Scientist: An aspartate juts from the start of a helix, beside a hydrophobic patch. That is our site on a response regulatory domain-containing protein from unclassified Candidatus Omnitrophota.

The target is: MRKKILIIDDDPDVSDLLTARLETFGYEIVSAQNGADGCTKVREVNPELIFLDVTFPGESGVEILKKLKSEMPTGVQKIPVIMLTSSEHLEKDCAAAGAAGYITKPFDLYQLKEILSKHVPAH

The starting nanobody, numbered sequentially rather than by an antibody scheme, is: EVQLVESGGGLVQPGGSLRLSCVGSGRTDDILSTGWYRQAPGQEPEFLARIRFRGRTEYADSVKGRFTISRDLAKSTVYLQMDYLKPEDTAVYYCNARVLGEEEDAWGQGTQVTVSS

Predicted complex (target, then binder):
Amino acid sequence: MRKKILIIDDDPDVSDLLTARLETFGYEIVSAQNGADGCTKVREVNPELIFLDVTFPGESGVEILKKLKSEMPTGVQKIPVIMLTSSEHLEKDCAAAGAAGYITKPFDLYQLKEILSKHVPAH
Amino acid sequence: EVQLVESGGGLVQPGGSLRLSCVGSGRTDDILSTGWYRQAPGQEPEFLARIRFRGRTEYADSVKGRFTISRDLAKSTVYLQMDYLKPEDTAVYYCNARVLGEEEDAWGQGTQVTVSS
Repeated sequence: MRKKILIIDDDPDVSDLLTARLETFGYEIVSAQNGADGCTKVREVNPELIFLDVTFPGESGVEILKKLKSEMPTGVQKIPVIMLTSSEHLEKDCAAAGAAGYITKPFDLYQLKEILSKHVPAH
Repeated sequence: EVQLVESGGGLVQPGGSLRLSCVGSGRTDDILSTGWYRQAPGQEPEFLARIRFRGRTEYADSVKGRFTISRDLAKSTVYLQMDYLKPEDTAVYYCNARVLGEEEDAWGQGTQVTVSS
């Protein structure tokens, strides 16, 4: 049974690129374009890990993270969330809101593999 | 970083064809999309065509049906095939790439296309 990863990012090209890289590790990837779609998809899919972009038109990824960690069922709140950011200075804000980690763009396969090995253990 | 170099411009008669090439180097695996723009003297830059990460293409209405964007991923090259060229297509043509993690797009230096009898 393939483990599932959810990507929440409004940029379809970023989502497609990240999907292509994550699929090389054997995961099933589901994408959401905004916070509302993300919250719906997390309930439907029950992913092992969430990649969440910090920047969205008209909303904040940090606020989406807060909703995932406080307003969702407890099982959803336990899912690790890795923030995608263009800047290291947001690291503390992401951690304070409950992120399990962060990764700065651009990122390579080595960085993704390390994040996955830490947060999505094999059986 | 990504560098882009355009080629294939030149002088062509009305009704003729040219194929422009845009060769990328550097962090080309991080390119999200590549497009073509043109600018004639004294005018604003004009979007022409874009190819997305998974290969979907977009065209400006002014060139749809005459211009075709394509790519060869193995050569890190994006092409613009321009058919049925008109004098109003005369401009400097620029290649553009959106790059993962960069706030500014990458741009080439441009290649001149002149359509004249």

Colleague: That aspartate is the target's Asp13, and the patch includes its Val14, Leu17, Pro106 and Phe107. All structures and binding effects here are model predictions, so experiments might disagree.

Scientist: If the binder's p.Phe53Tyr were the only change, would binding stay the same?

Colleague: No, it is predicted to increase. This CDR2 ring keeps target Asp16 and Leu17, leaves Ala20, and gains packing and a backbone hydrogen bond with Asp13. The new hydroxyl need not be the cause. This mutant becomes the incumbent, our best so far.

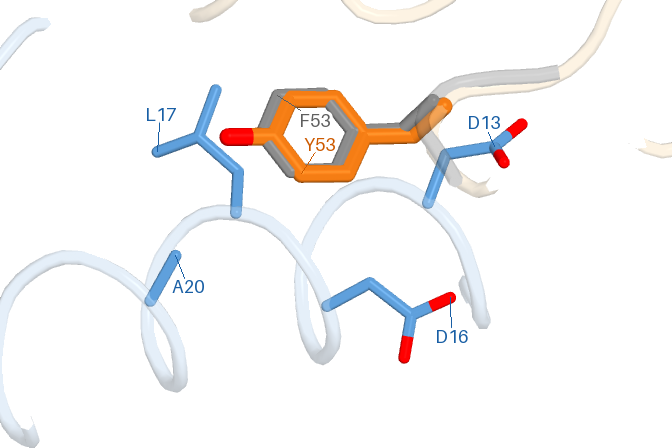
The p.Phe53Tyr mutation beside Asp13, Asp16, Leu17 and Ala20, with the old side chain gray, the new orange and target residues blue. In every panel, a dashed line is a polar contact in that particular model; the text goes by what most predictions agree on, which may be fewer bonds.

Scientist: Does p.Leu100Phe bring stronger binding than the incumbent's?

Colleague: Yes, stronger binding is predicted, and it carries forward. In CDR3, both side chains touch target Val14, Leu17, Lys105, Pro106 and Phe107. The broader ring probably fills that largely hydrophobic patch better.

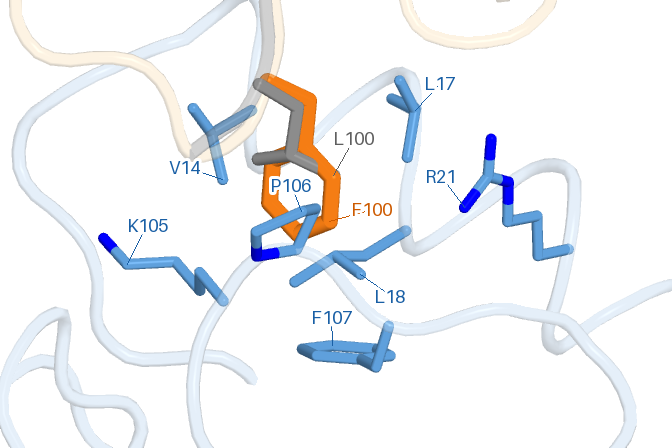
The p.Leu100Phe mutation among target Val14, Leu17, Pro106 and Phe107.

Scientist: Could you check whether p.Arg52His with p.Glu102Asp gives the target a stronger partner?

Colleague: Yes, a stronger one is predicted, so both stay. In CDR2, histidine trades arginine's salt bridge to target Asp13 for a hydrogen bond, still packing against it. CDR3 position 102 has no steady contact either way. The compact ring may fit better, but neither mutation can be credited alone.

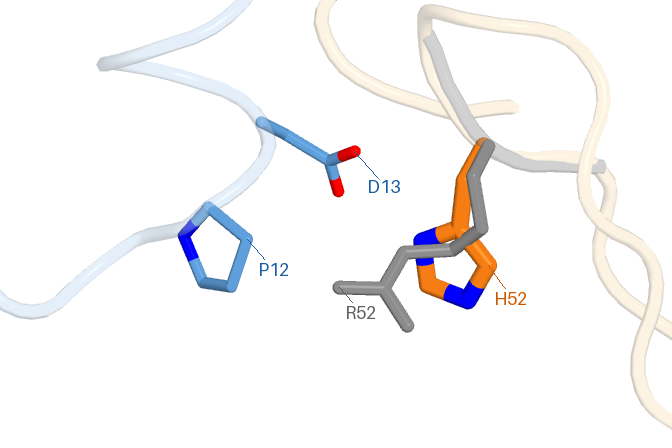
The p.Arg52His mutation near target Pro12 and Asp13.

Scientist: With p.Tyr53Phe and p.Arg54Asp, would binding hold?

Colleague: No, it is predicted to fall sharply, with no reliable docking. The incumbent's Arg54, in CDR2, forms a salt bridge with target Asp16; an aspartate there would plausibly be repelled.

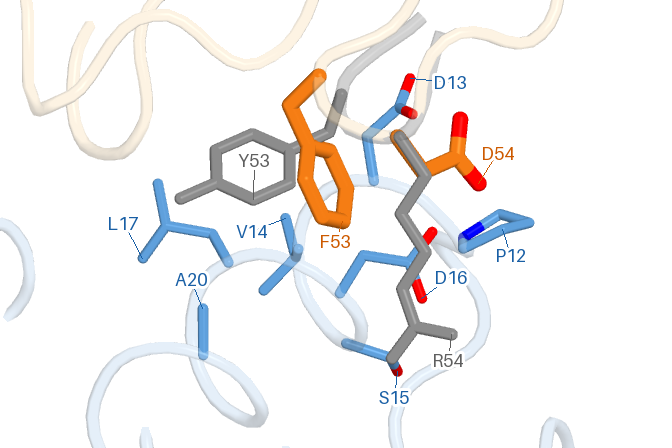
The p.Tyr53Phe and p.Arg54Asp mutant laid onto the earlier pose, near target Asp13, Asp16 and Leu17.

Scientist: Does p.Tyr53Phe with p.Gly101Leu strengthen binding?

Colleague: No, predicted binding weakens greatly. Phe53 keeps tyrosine's contacts and adds target Ala20. In CDR3, Gly101 only grazes target Lys105 and Pro106, whereas leucine reaches Thr85, Ile103, Thr104 and Lys105. Meanwhile the binder's Phe100 loses Lys105 and Pro106, suggesting that the added bulk displaces the loop.

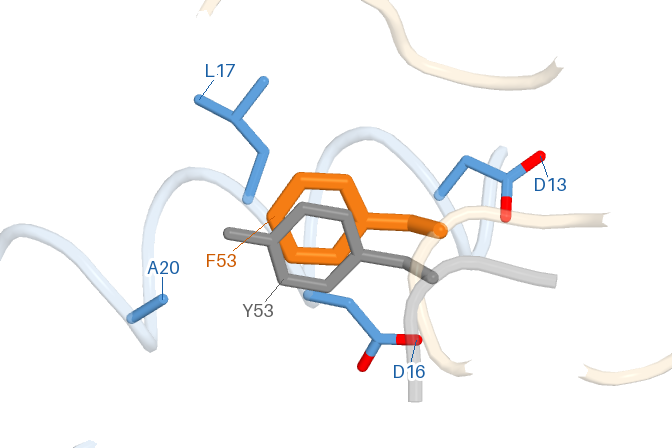
The p.Tyr53Phe mutation beside target Asp13, Asp16, Leu17 and Ala20.

Scientist: Would p.Phe100Asp give the target a stronger partner?

Colleague: No, a weaker one, as modelled. Aspartate keeps the target's Lys105, Pro106 and Phe107 but loses Val14 and Leu17. A short, charged group seems ill suited to covering those nonpolar side chains.

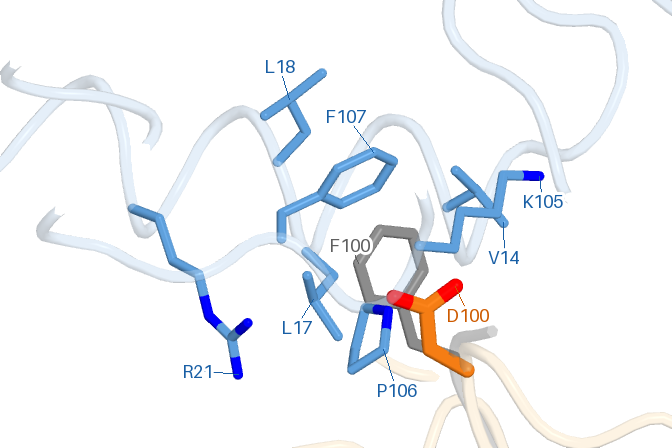
The p.Phe100Asp mutation among target Val14, Leu17, Lys105 and Phe107.

Scientist: If p.His52Arg and p.Tyr53Trp were the only differences, would binding be unchanged?

Colleague: No, a steep drop is predicted. The incumbent's His52 and Tyr53 both hold target Asp13, while this mutant has no dependable binding position. Arginine is accommodated in earlier designs, so tryptophan's bulk is a suspect, though it isn't isolated.

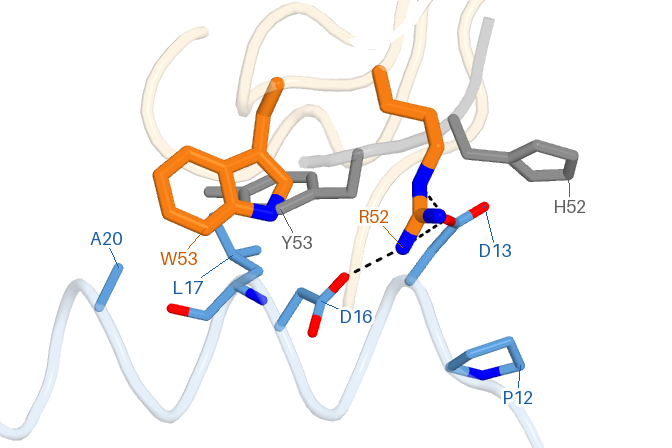
The p.Tyr53Trp and p.His52Arg mutations near target Asp13, Asp16 and Leu17.

Scientist: Does p.Leu32Asp bring tighter binding?

Colleague: No, computed binding is far weaker. Leu32, in CDR1, rests against target Asp13, Val14 and Leu17; with aspartate, the complex cannot be placed with confidence. Burying a negative charge beside an acid and hydrophobic side chains is probably costly.

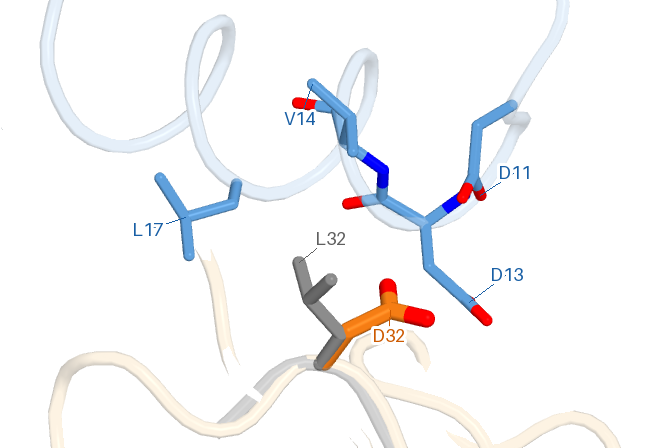
The p.Leu32Asp mutant laid onto the earlier pose, near target Asp13, Val14 and Leu17.

Scientist: Can you check whether p.Leu32Met makes a stronger partner?

Colleague: It makes a much weaker one in the prediction. Methionine keeps target Asp13 and Val14 but loses Leu17, and the binder's Tyr53 stops packing against Asp13. Hydrophobicity alone appears insufficient here.

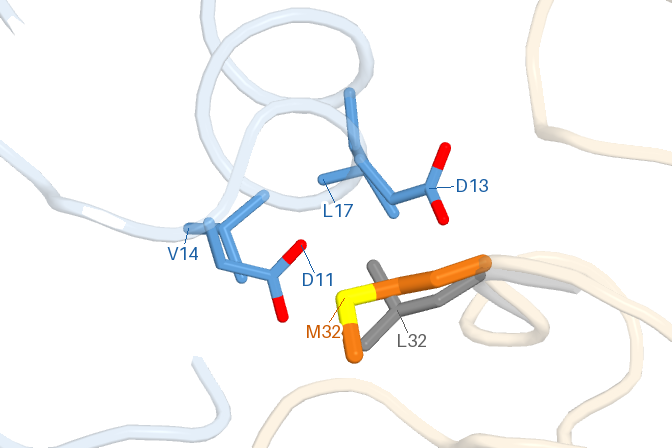
The p.Leu32Met mutation beside target Asp13, Val14 and Leu17.

Scientist: With only p.Arg27Lys, would binding remain the same?

Colleague: No, it is expected to decrease. Arg27, in CDR1, just brushes target Pro106, and lysine makes no lasting contact. With the charge preserved, so small a loss hardly explains the result.

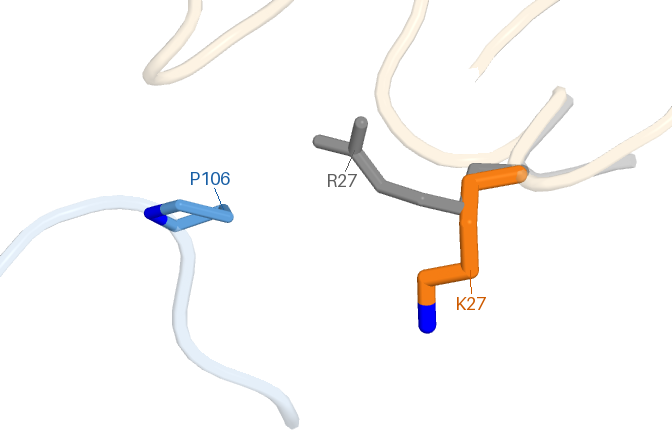
The p.Arg27Lys mutation near target Pro106.

Scientist: Does p.Asp29Ser improve on the incumbent's binding?

Colleague: No; predicted binding roughly matches it, so the incumbent stays. This CDR1 position hydrogen-bonds to target Arg21 through its backbone, which serine does too. That probably explains the tolerance.

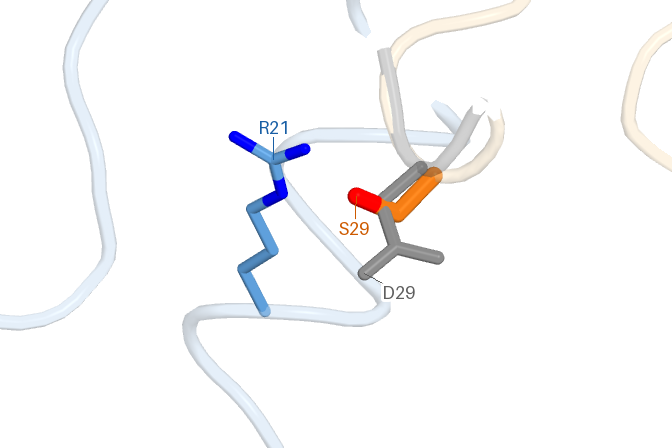
The p.Asp29Ser mutation near target Arg21.

Scientist: Would p.His52Arg with p.Phe100Leu offer the target a stronger partner?

Colleague: No, a weaker one is predicted. Arg52 regains its salt bridge to target Asp13 in place of the hydrogen bond, and Leu100 touches the same residues as phenylalanine. The result fits the earlier preference for a ring at 100, but doesn't separate the mutations.

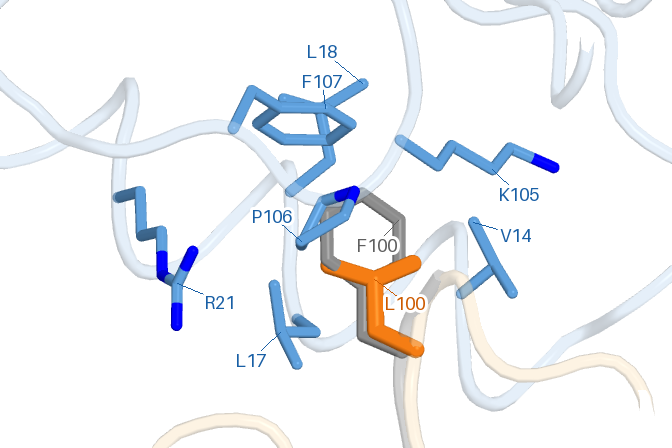
The p.Phe100Leu mutation among target Val14, Leu17, Pro106 and Phe107.

Scientist: If p.Tyr53Phe were the only difference, would binding remain the same?

Colleague: Yes, about the same in the prediction, and Tyr53 stays. Phenylalanine keeps the backbone hydrogen bond to target Asp13 and the packing, adding Ala20. So the hydroxyl looks dispensable in this background, and the earlier paired losses point to p.Arg54Asp and p.Gly101Leu.

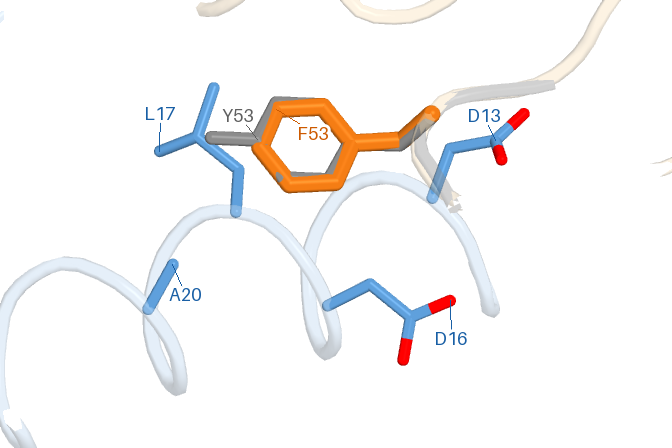
The p.Tyr53Phe mutation beside target Asp13, Asp16, Leu17 and Ala20.

Scientist: Does p.Phe100Glu result in stronger binding?

Colleague: No, modelled binding weakens. Glutamate reaches target Leu17, Lys105, Pro106 and Phe107, even hydrogen-bonding to the Phe107 backbone, but loses Val14. That bond apparently cannot replace the ring's nonpolar coverage.

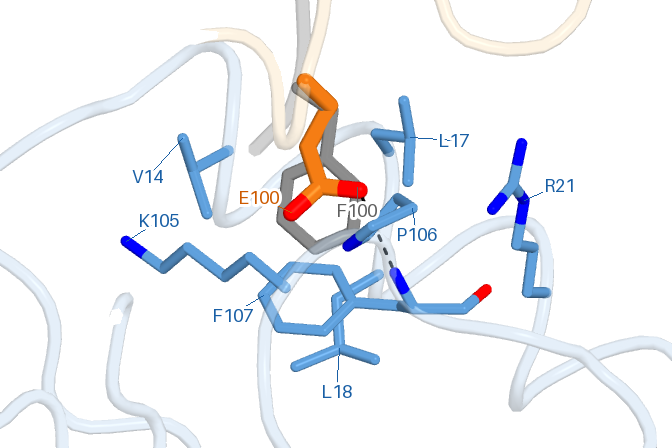
The p.Phe100Glu mutation among target Val14, Leu17, Lys105 and Phe107.

Scientist: Could you check whether p.Leu32Val yields a stronger partner?

Colleague: It yields a far weaker one, as predicted. Valine still touches target Asp13, Val14 and Leu17, so the contacts don't explain it. Together with methionine, it suggests that leucine's particular length and branching matter.

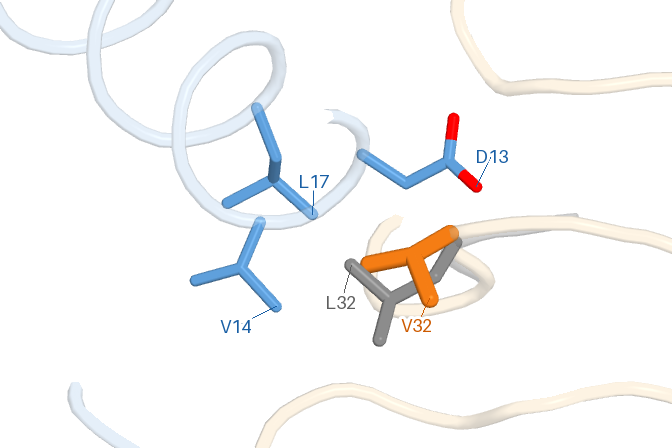
The p.Leu32Val mutation beside target Asp13, Val14 and Leu17.

Scientist: With p.Arg54Lys and p.Gly101Ser, would binding stay level?

Colleague: No, it is expected to decrease. Lys54 lies against target Asp16 but loses the salt bridge, despite its positive charge. Ser101 settles on target Pro106, which the binder's Phe100 no longer touches. Either change could be responsible.

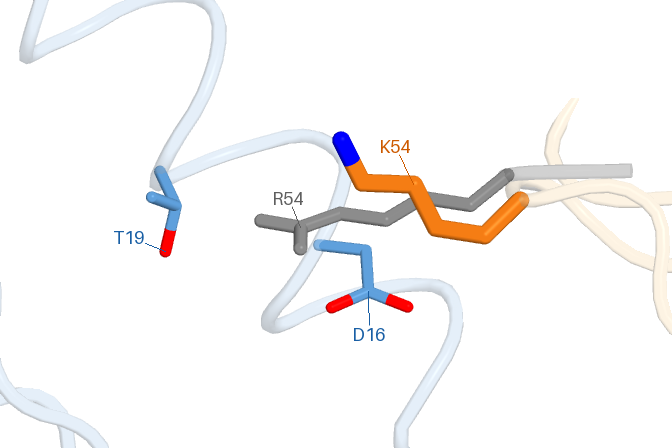
The p.Arg54Lys mutation near target Asp16 and Thr19.

Scientist: Which design comes out best overall?

Colleague: The one carrying p.Arg52His, p.Phe53Tyr, p.Leu100Phe and p.Glu102Asp. It is predicted to bind far better than the start, with a confidently modelled interface.

Its sequence is: EVQLVESGGGLVQPGGSLRLSCVGSGRTDDILSTGWYRQAPGQEPEFLARIHYRGRTEYADSVKGRFTISRDLAKSTVYLQMDYLKPEDTAVYYCNARVFGDEEDAWGQGTQVTVSS

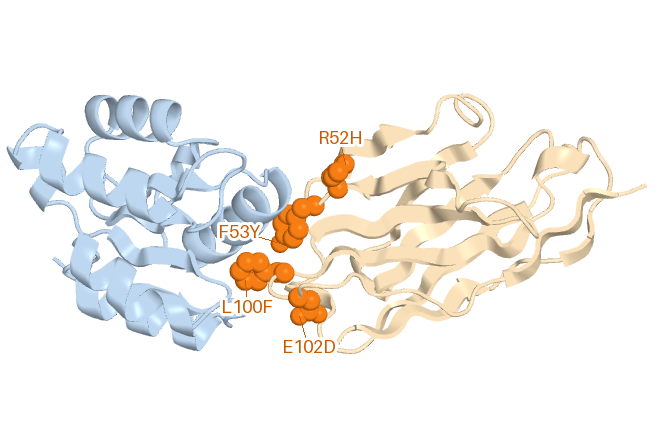
The final complex, with the target pale blue, the binder pale orange and side chains differing from the start as orange spheres.

Scientist: So what does this target want from a binder?

Colleague: The predictions favor hydrophobic side chains of the right shape, bordered by polar partners. For the target's patch around Val14 and Leu17, that means leucine at binder position 32 and phenylalanine at 100. Along the helix, either tyrosine or phenylalanine serves at 53.

The best design meets the target's acids with His52 at Asp13, Arg54 at Asp16, and Arg98 at Asp11 and Asp13, while its Asp30 pairs with target Arg21. Arg98 and Asp30 are never varied, so their importance is inferred from contacts. Position 29 tolerates serine, whereas 27 prefers arginine to lysine.

The predictions disfavor acids at binder positions 32 and 100, and even methionine or valine at 32. On the less certain evidence of paired mutations, they also argue against tryptophan at 53, replacing Arg54, and adding a side chain at Gly101.